# Substitutions in a minibinder against a patatin-like phospholipase

The binder covers a largely hydrophobic surface of a patatin-like phospholipase family protein from Actinomycetota. A target helix with small and aromatic side chains runs through the site, bordered by proline-containing loops, short strands and a basic patch. The binder has 82 residues and meets this surface with three helices.

Target sequence: MGSSPSSDPLGTVAFVLGGGGLRGAAEVGMVKALAEAEIHPDMVVGTSIGSINGAIIASGPLDQMALKLVGMWEELTQSGVLREGAFSRMANVVRHRTHLHTNHSMRKLLIDWLPCSTFEELEVPFQCSAACVETSSEWWFDSGSLIDALLSSCAVPGLLPPVEVDGRHFIDGGVVNSIPISRALELGATTIYVLHVGNIDAPLRVPRNAWDVAFVAFEISRRHRFHRDMENLPEGVTIHVLPTGLDPHAKFNDPSKLRYNHSRSITRGIERAYVESAEYLRNVTPA

Starting binder sequence: MDDEYDELDREIMKAFRKFLKNPDDEKLLRNFIRAWRKLQRFVFPGASEAYLEQFLKPLKKALRHLAKSLARRRRRRRRRRR

Modelled complex:
């Protein structure tokens, strides 16, 4: 059973999924809440890890895709990738110049996870961002190879190599548009559900190494753009920023939160985001 | 053991700490960016200037914002102690 795209004269619904690394599991809980509230997207827009989650969401019925996302994220917590922690793994990749092998492994993983290999096979229109090196611009993939687009959107500079598609080179979309509200607006969305993975108001600690500097810098850029977009919304657009359920006292770049060694914390993150988002959605529904 | 990577990381952090002490000094920011560029070329020796600039421009902008944010935190802490 699939649902029809919305033809509601009041609007076009978009799901906007932002980047956020390991905290992207919170987006799974948000999707579960949206599915239970019977809120279905007319379009999905994603950046970085949000593009992977977004592509899965766009592949089929929302409730089934939410379950697939849970399984995907649980598999990640049981693999060696998450047991070493994000900082430790990134340093090892850079230190040993093994980024090409990581890209190859990422490609195989995406092929295994995705029900579809092209944008044309998706049930819901989907776009994902990257930064195009040659044009120095924000780039939106909306057709052709889904795998190449997702690899492009996730090609974090210095961790993964740029991805070549049709003679052009792409890097992670978080560099240009990490929470792509503006793209959903350009595509005509009038109701936007934002699934982002950070606490925009959480305090930042002073960076302790070069990669921590980069993470903090891009978080600041992400927050700046998000606030600007929220301040400049067109009339007639409704935006719902779903609550993440993250610890409000946790700092963005806290190494202890990045060094995670059991699936129970990921599961709790999904559950918190689900509970908080379900409550939010009940509160915004008219009586 | 890759001593060159660790040396580049230390160079970057030394330049970063100098920048934070004098964030209005554009020479210090440029020194940080230069150090970062060395690390990027170590990791990706064939990186084009266009590739580097896609990353370095927003990094520079964000670092100015970070310096301002940390300065505001120091002022608020001093006000609370008074």
């Amino acid at each position: 059973m699939g649902s029809s795209p919305s033809s509601d004269p009041l609007g076009t619904v978009a799901f906007v999924l932002g980047g956020g690394g390991l905290r992207g599991a919170a987006e799974v809980g948000m999707v579960k809440a949206l599915a239970e509230a019977e809120i279905h997207p007319d379009m999905v827009v994603g950046t970085s890890i949000g593009s992977i989650n977004g592509a899965i969401i766009a592949s089929g019925p929302l409730d089934q895709m939410a379950l697939k996302l849970v399984g995907m994220w649980e598999e990640l917590t049981q693999s060696g990738v998450l047991r070493e922690g994000a900082f430790s793994r990134m340093a090892n990749v850079v230190r040993h110049r093994t980024h090409l092998h990581t890209n190859h492994s990422m490609r195989k993983l995406l092929i295994d996870w995705l029900p579809c290999s092209t944008f044309e096979e998706l049930e819901v229109p989907f776009q994902c961002s990257a930064a195009c090196v040659e044009t120095s611009s924000e780039w939106w993939f909306d057709s052709g190879s889904l795998i190449d687009a997702l690899l492009s959107s996730c090609a974090v500079p210095g961790l993964l190599p740029p991805v070549e598609v049709d003679g052009r080179h792409f890097i992670d979309g978080g560099v240009v548009n990490s929470i792509p509200i503006s793209r959903a607006l350009e595509l005509g969305a009038t109701t936007i559900y934002v699934l982002h993975v950070g606490n925009i108001d959480a305090p930042l600690r002073v960076p302790r190494n070069a990669w921590d500097v980069a993470f903090v810098a891009f978080e600041i850029s992400r927050r700046h753009r998000f606030h600007r977009d929220m301040e400049n919304l067109p009339e007639g657009v409704t935006i719902h920023v779903l609550p993440t359920g993250l610890d409000p006292h946790a700092k963005f770049n806290d190494p202890s939160k990045l060094r995670y060694n059991h699936s129970r914390s990921i599961t709790r993150g999904i559950e918190r985001a689900y509970v908080e988002s379900a409550e939010y959605l009940r509160n915004v529904t008219p009586a | 053991m890759d001593d060159e990577y660790d040396e580049l990381d230390r160079e970057i952090m030394k330049a970063f700490r100098k920048f934070l002490k004098n964030p209005d000094d554009e020479k210090l920011l440029r020194n940080f960016i230069r150090a970062w560029r060395k690390l990027q070329r170590f990791v990706f020796p064939g990186a084009s200037e266009a590739y580097l600039e896609q990353f370095l421009k927003p990094l520079k902008k964000a670092l100015r914002h970070l310096a301002k944010s940390l300065a505001r935190r120091r002022r608020r802490r001093r006000r609370r102690r008074r």

All structures and changes in binding described here are computed, and none is confirmed by measurement. Each design is made from and compared with the current lead, initially the starting binder. Substitutions always refer to the binder.

## L20->R

Carrying L20->R, the binder is predicted to bind about as well as the current lead. L20, in helix 1, has no steady target contact, whereas arginine reaches target V206. Elsewhere, binder F44 loses target L160. The exchange brings no evident benefit, and leucine stays.

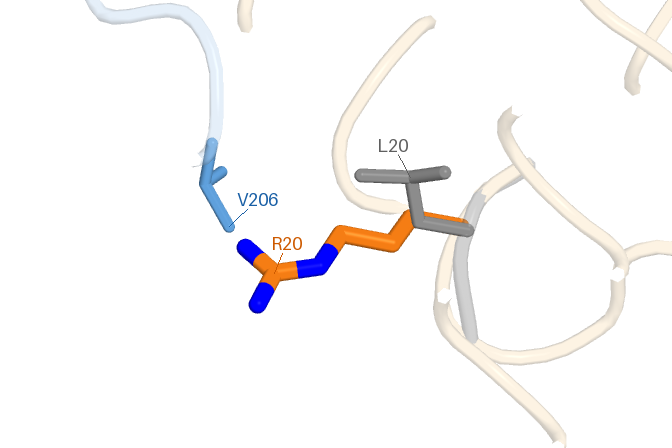
L20->R beside target V206, with the old side chain in gray, the new one in orange and the target in blue. Dashes in these pictures mark polar contacts in a single prediction; only those that persist from model to model count as bonds in the text.

## F55->M

Against the current lead, F55->M is predicted to give a poorer binder. F55, in helix 3, lies against target P157 and F218. Methionine keeps only P157, and binder F44 loses target P161. A flexible chain probably bridges the target's loop and helix less well than a flat aromatic ring. The substitution is dropped.

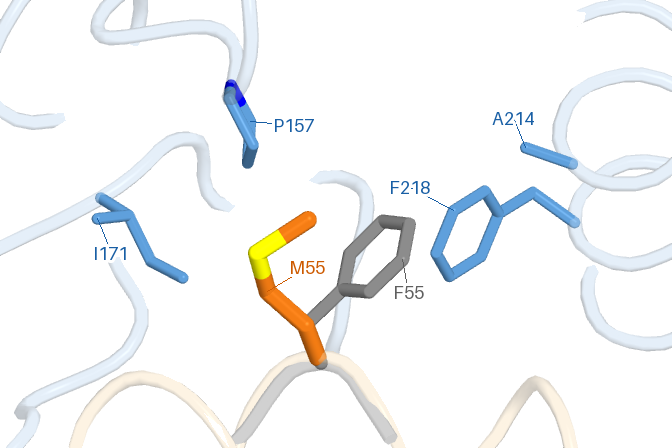
F55->M among target P157, I171, A214 and F218.

## V43->A

In terms of predicted binding, V43->A is an improvement over the current lead. Valine, in helix 2, touches target V94, while alanine instead makes a backbone hydrogen bond to target H99. Binder D3 gains a salt bridge with target R95, although binder F44 loses target L160 and P161. Removing the branched side chain may let the backbone settle closer to the target. This design becomes the lead.

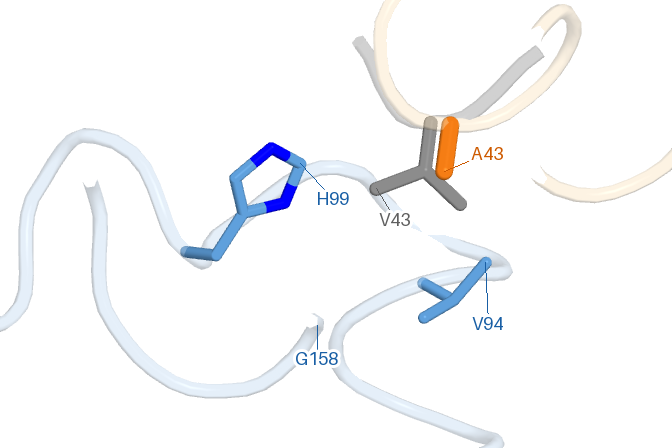
V43->A with target V94, H99 and G158.

## W36->F

With W36->F, modelled binding weakens. Either ring at this helix 2 position contacts target A210, W211 and A214, but the surroundings shift. Binder D3, Y5 and F44 lose target R95, A91 and H99, respectively, while binder A43 gains target V94 and binder F55 gains target A214. The larger indole may seat the whole binder more favorably. Tryptophan is retained.

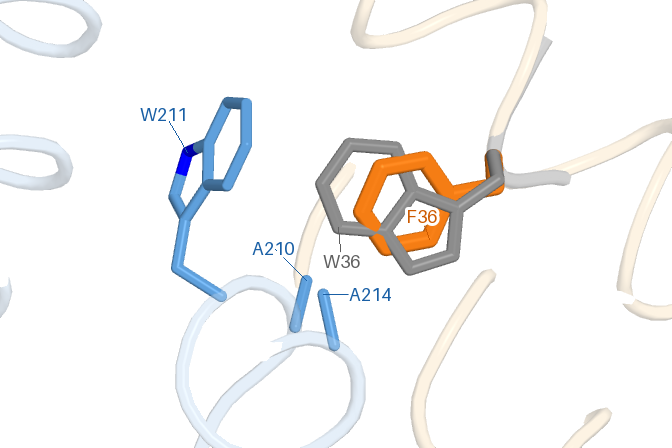
W36->F facing target A210, W211 and A214.

## A50->Q

The A50->Q variant's affinity is estimated to be close to that of the current lead. Alanine, in helix 3, only grazes target V133, whereas glutamine hydrogen-bonds to the backbone of target E134. Binder Q54 adds a hydrogen bond to target S136, and binder F44 reaches target L100. The new bonds may merely repay the cost of displacing water. The lead is unchanged.

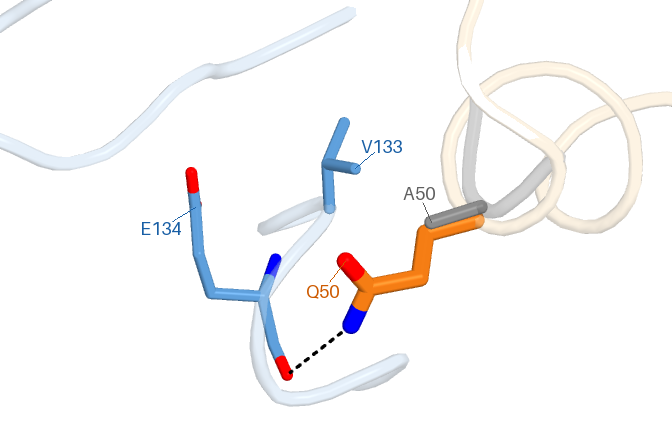
A50->Q next to target V133 and E134.

## F42->W + A62->L

Carrying F42->W + A62->L, the binder is predicted to bind far worse than the current lead. In the lead, F42 of helix 2 contacts target V94, R95 and R97, with a backbone hydrogen bond to R97, and A62 of helix 3 rests on target A217. The variant cannot be placed reliably on the target, so its contacts offer no explanation. Added bulk at either position could be responsible, and neither substitution is kept.

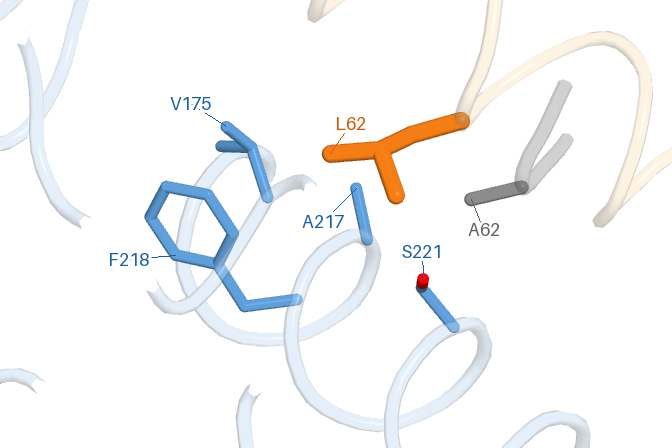
A62->L with target V175, A217, F218 and S221.

## I12->L

Against the current lead, I12->L is predicted to give a far poorer binder. I12, in helix 1, sits against target A210, and the leucine variant has no dependable bound arrangement. The two side chains have the same size but branch at different carbons, which suggests that exact shape matters here, though no contacts are available to confirm it. Isoleucine stays.

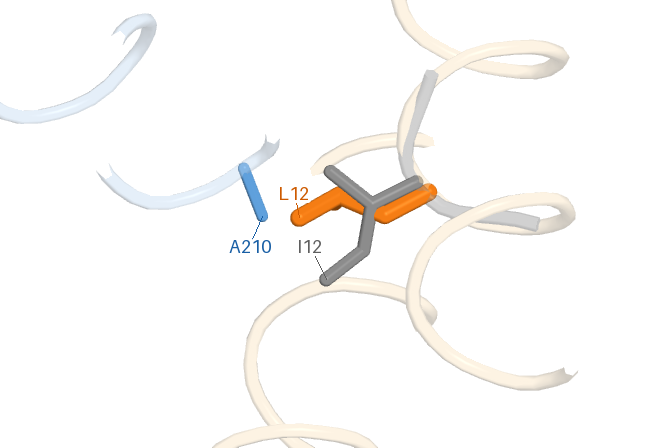
I12->L near target A210, with the variant laid onto the earlier design's pose.

## Q54->A + P58->H + L63->M

In terms of computed binding, Q54->A + P58->H + L63->M improves on the current lead. All three lie in helix 3. A54 keeps target V133 but gives up glutamine's contact with target S136 and its hydrogen bond to the backbone of target C132. H58 retains proline's contact with target F218 and extends to V175 and V176. Position 63 switches from target A217 to V213.

Binder K57 now touches target S136 and hydrogen-bonds to its backbone, binder A62 gains target F218, and the salt bridge from binder D3 disappears. Replacing proline may both regularize the helix and cover more hydrophobic surface, but no single substitution can be credited. All three pass into the new lead.

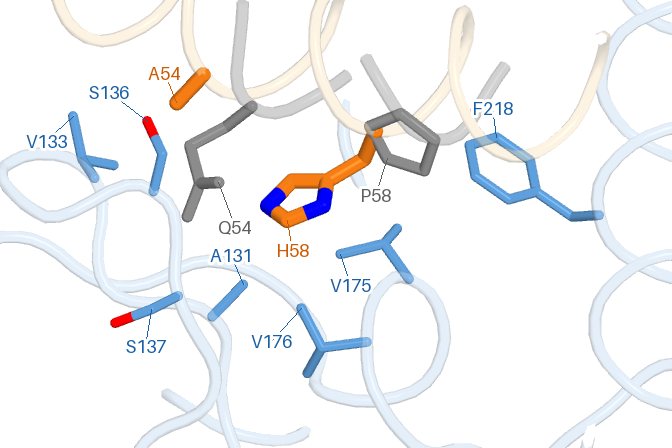
Q54->A + P58->H among target A131, V133, S136, S137, V175, V176 and F218.

## M1->S + F55->W

With M1->S + F55->W, predicted binding improves. The terminal methionine has no steady contact, and serine only brushes target R95. W55 keeps target P157 and F218 and adds V175, while binder K57 loses its hydrogen bond to target S136. Better filling by the larger ring is a plausible cause, although the two substitutions are not tested separately. Both are carried forward.

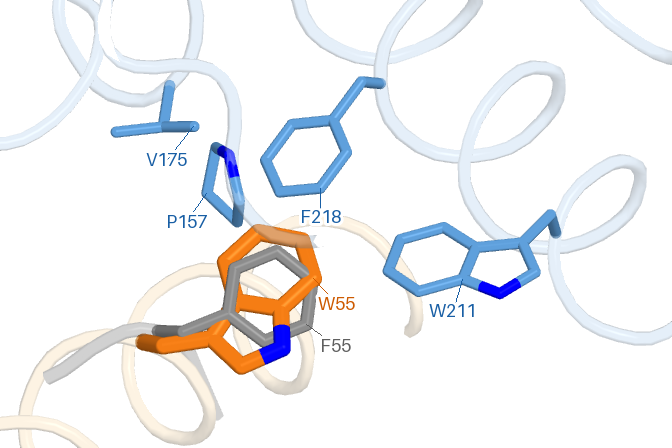
F55->W among target P157, V175, W211 and F218.

## Y5->L

The Y5->L variant's affinity is estimated to be far lower than that of the current lead. Y5, in helix 1, lies across target V94 and R95, but leucine reaches only V94. Binder D2 also loses target R95, binder F16 loses target V213, and binder W36 trades target W211 for V213. New contacts from binder Y51 to target P157 and the G158 backbone do not compensate. Aromatic rings fit well against arginine, so tyrosine may anchor this edge of the interface. It is retained.

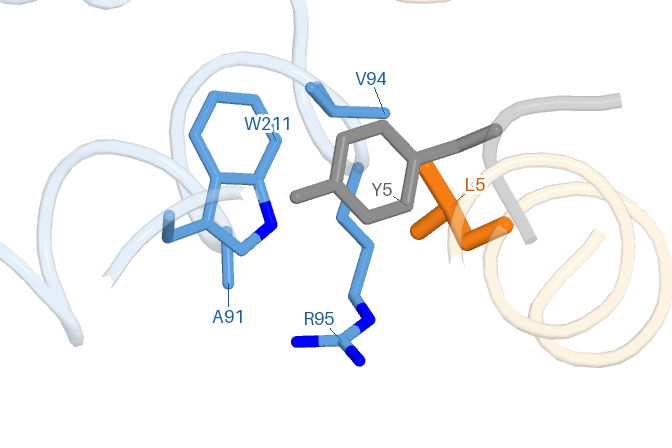
Y5->L with target A91, V94, R95 and W211.

## Y51->T

Carrying Y51->T, the binder is expected to bind worse than the current lead. Y51, in helix 3, covers target P162 and I171, whereas threonine touches target V133 instead. Binder H58 loses target V176, and binder F44 gains target P157. Threonine appears too short to reach the hydrophobic patch under the ring, and it is not adopted.

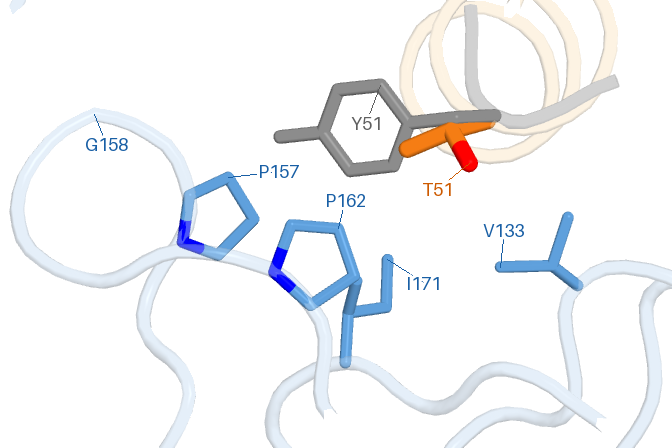
Y51->T among target V133, P157, G158, P162 and I171.

## L59->Y + A62->L

Against the current lead, L59->Y + A62->L is predicted to give a much poorer binder. L59, in helix 3, contacts target A214 and F218, and tyrosine keeps only A214. A62 contacts target A217 and F218, and leucine keeps only F218. Binder H58 gains a hydrogen bond to the target V175 backbone but loses V176, while binder F32 and K57 lose target V213 and S136, respectively. The larger side chains may wedge the helices apart. The pair is discarded.

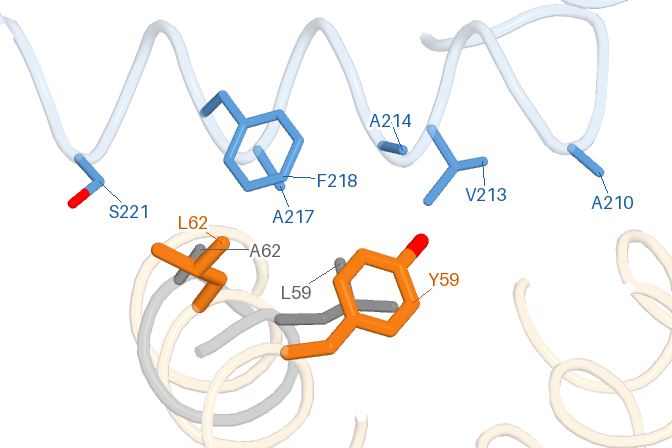
L59->Y + A62->L facing target A210, V213, A214, A217, F218 and S221.

## D6->I + A62->L

In terms of predicted binding, D6->I + A62->L is a large step backward from the current lead. Isoleucine removes the salt bridge from D6, in helix 1, to target R95 and makes no steady contact of its own. L62 still touches target A217 and F218, but binder H58 loses target V176 and F218, and binder L59 loses target A214. Lost charge pairing and crowding may both contribute. Neither substitution is kept.

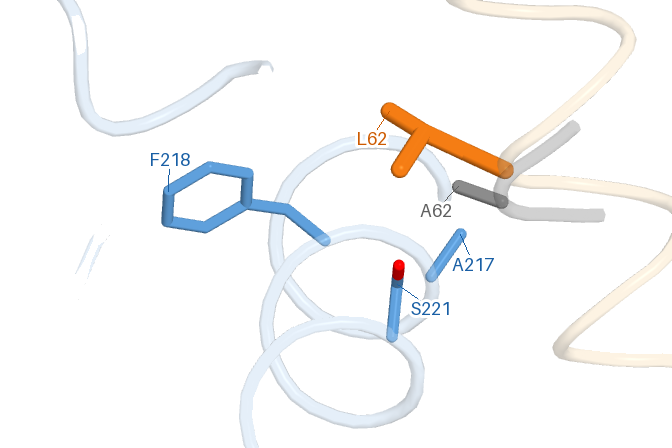
A62->L beside target A217, F218 and S221.

## H58->M + A62->S

With H58->M + A62->S, computed binding weakens. M58 keeps target V175 and V176 and adds A131 and S136, but leaves F218. S62 preserves alanine's contacts and adds a hydrogen bond to target S221, while binder W55 loses target V175. The lost ring contacts may outweigh the gains, though the effects of the two substitutions cannot be separated. The lead stands.

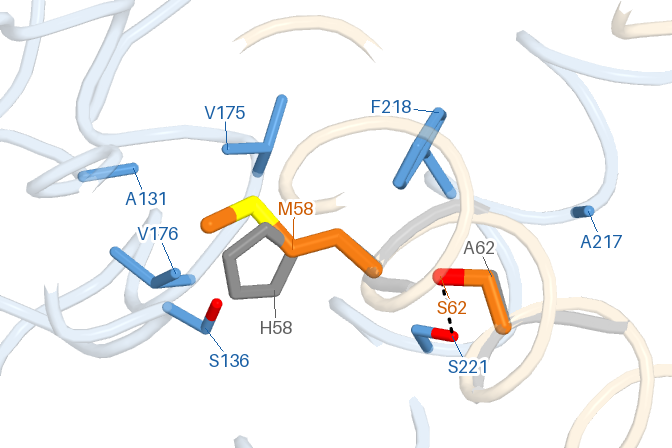
H58->M + A62->S with target A131, S136, V175, V176, A217, F218 and S221.

## F32->W + L66->V

The F32->W + L66->V variant's affinity is estimated to be similar to that of the current lead. Position 32, in helix 2, still meets target V213, and position 66, in helix 3, still meets target A217 and I220. Binder W55 gains target W211 as binder M63 loses target V213. Both sites may tolerate a change in size, or their effects may cancel. The pair is not carried forward.

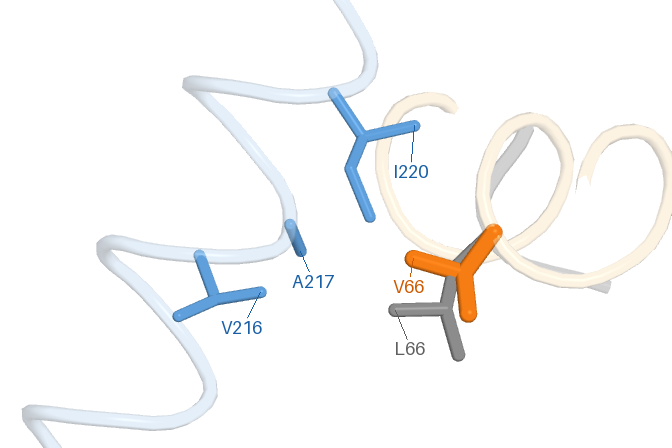
L66->V beside target V216, A217 and I220.

## A62->G

Carrying A62->G, the binder is predicted to bind worse than the current lead. Alanine's methyl group fits against target A217 and F218, whereas glycine only skims A217 and S221. Binder W55 loses target V175, although binder K57 regains its hydrogen bond to the target S136 backbone. Glycine probably leaves a gap and makes the helix less stable. Alanine stays.

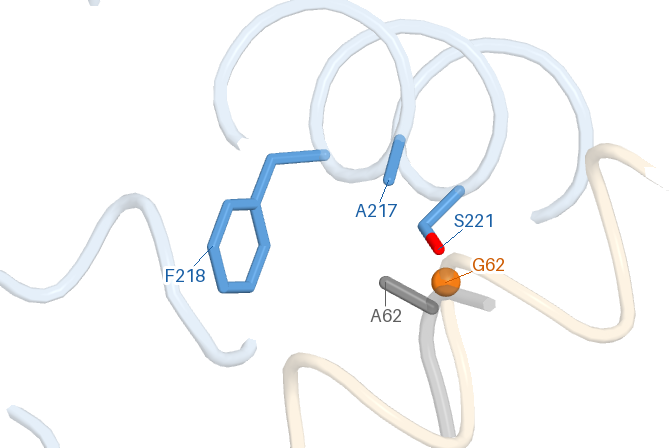
A62->G facing target A217, F218 and S221.

## F16->W + L20->I + F42->Y

Against the current lead, F16->W + L20->I + F42->Y is predicted to leave binding about unchanged. In helix 1, W16 keeps phenylalanine's contacts with target P207 and V213, and position 20 still has no steady partner. Y42 retains the packing and backbone hydrogen bond with target R97, adding contact with target V94 and a hydrogen bond to the R95 backbone. Binder L66 loses target I220. The added contacts yield no clear net gain, and the lead is kept.

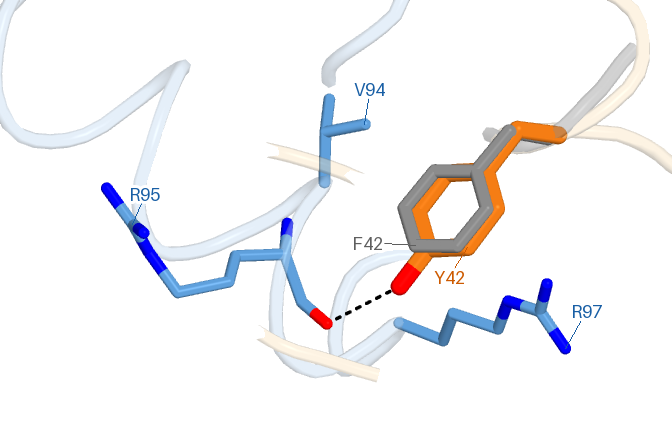
F42->Y with target V94, R95 and R97.

## The final design and what the target favors

The best design carries M1->S + V43->A + Q54->A + F55->W + P58->H + L63->M. It is predicted to bind far better than the starting binder, and its interface is modelled with confidence.

Final binder sequence: SDDEYDELDREIMKAFRKFLKNPDDEKLLRNFIRAWRKLQRFAFPGASEAYLEAWLKHLKKAMRHLAKSLARRRRRRRRRRR

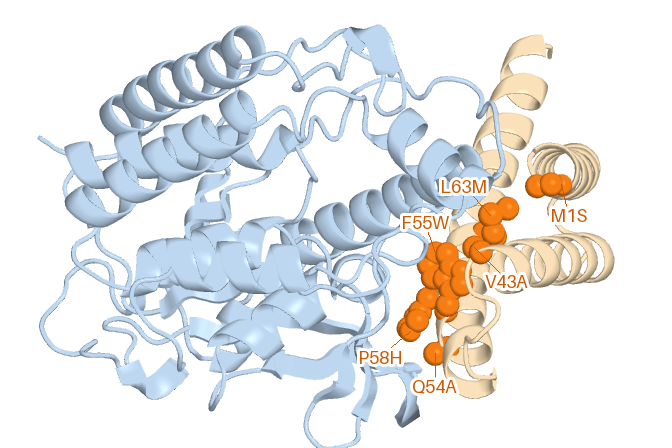
The whole final complex, with the target in pale blue, the binder in pale orange and the side chains that differ from the start as orange spheres.

The predictions favor rings along binder helix 3: tyrosine at 51 over target P162 and I171, and a large aromatic at 55 between target P157, V175 and F218. Histidine at 58, favored in combination with A54 and M63, extends this coverage to target V176. Where helix 3 meets the target helix, the preferred fit is leucine at 59 and alanine at 62. Glycine at 62 weakens predicted binding, and every design with leucine there fares far worse, though always alongside another substitution.

Near target A210, the predictions favor isoleucine at binder position 12 and tryptophan at 36, where even conservative replacements are costly. Around target V94 and R95, they favor tyrosine at 5, a small residue at 43 and probably an acid at 6. In the final model, binder A43 touches target V94, and its earlier hydrogen bond is no longer evident.

Binder positions 16, 20, 32, 50 and 66 appear more permissive for the replacements tried, and extra hydrogen bonds are no guarantee of a predicted gain. The changes to avoid are shrinking the aromatics at 5, 36, 51 and 55, altering the branching at 12, and crowding or hollowing out the close fit against target A217 and F218.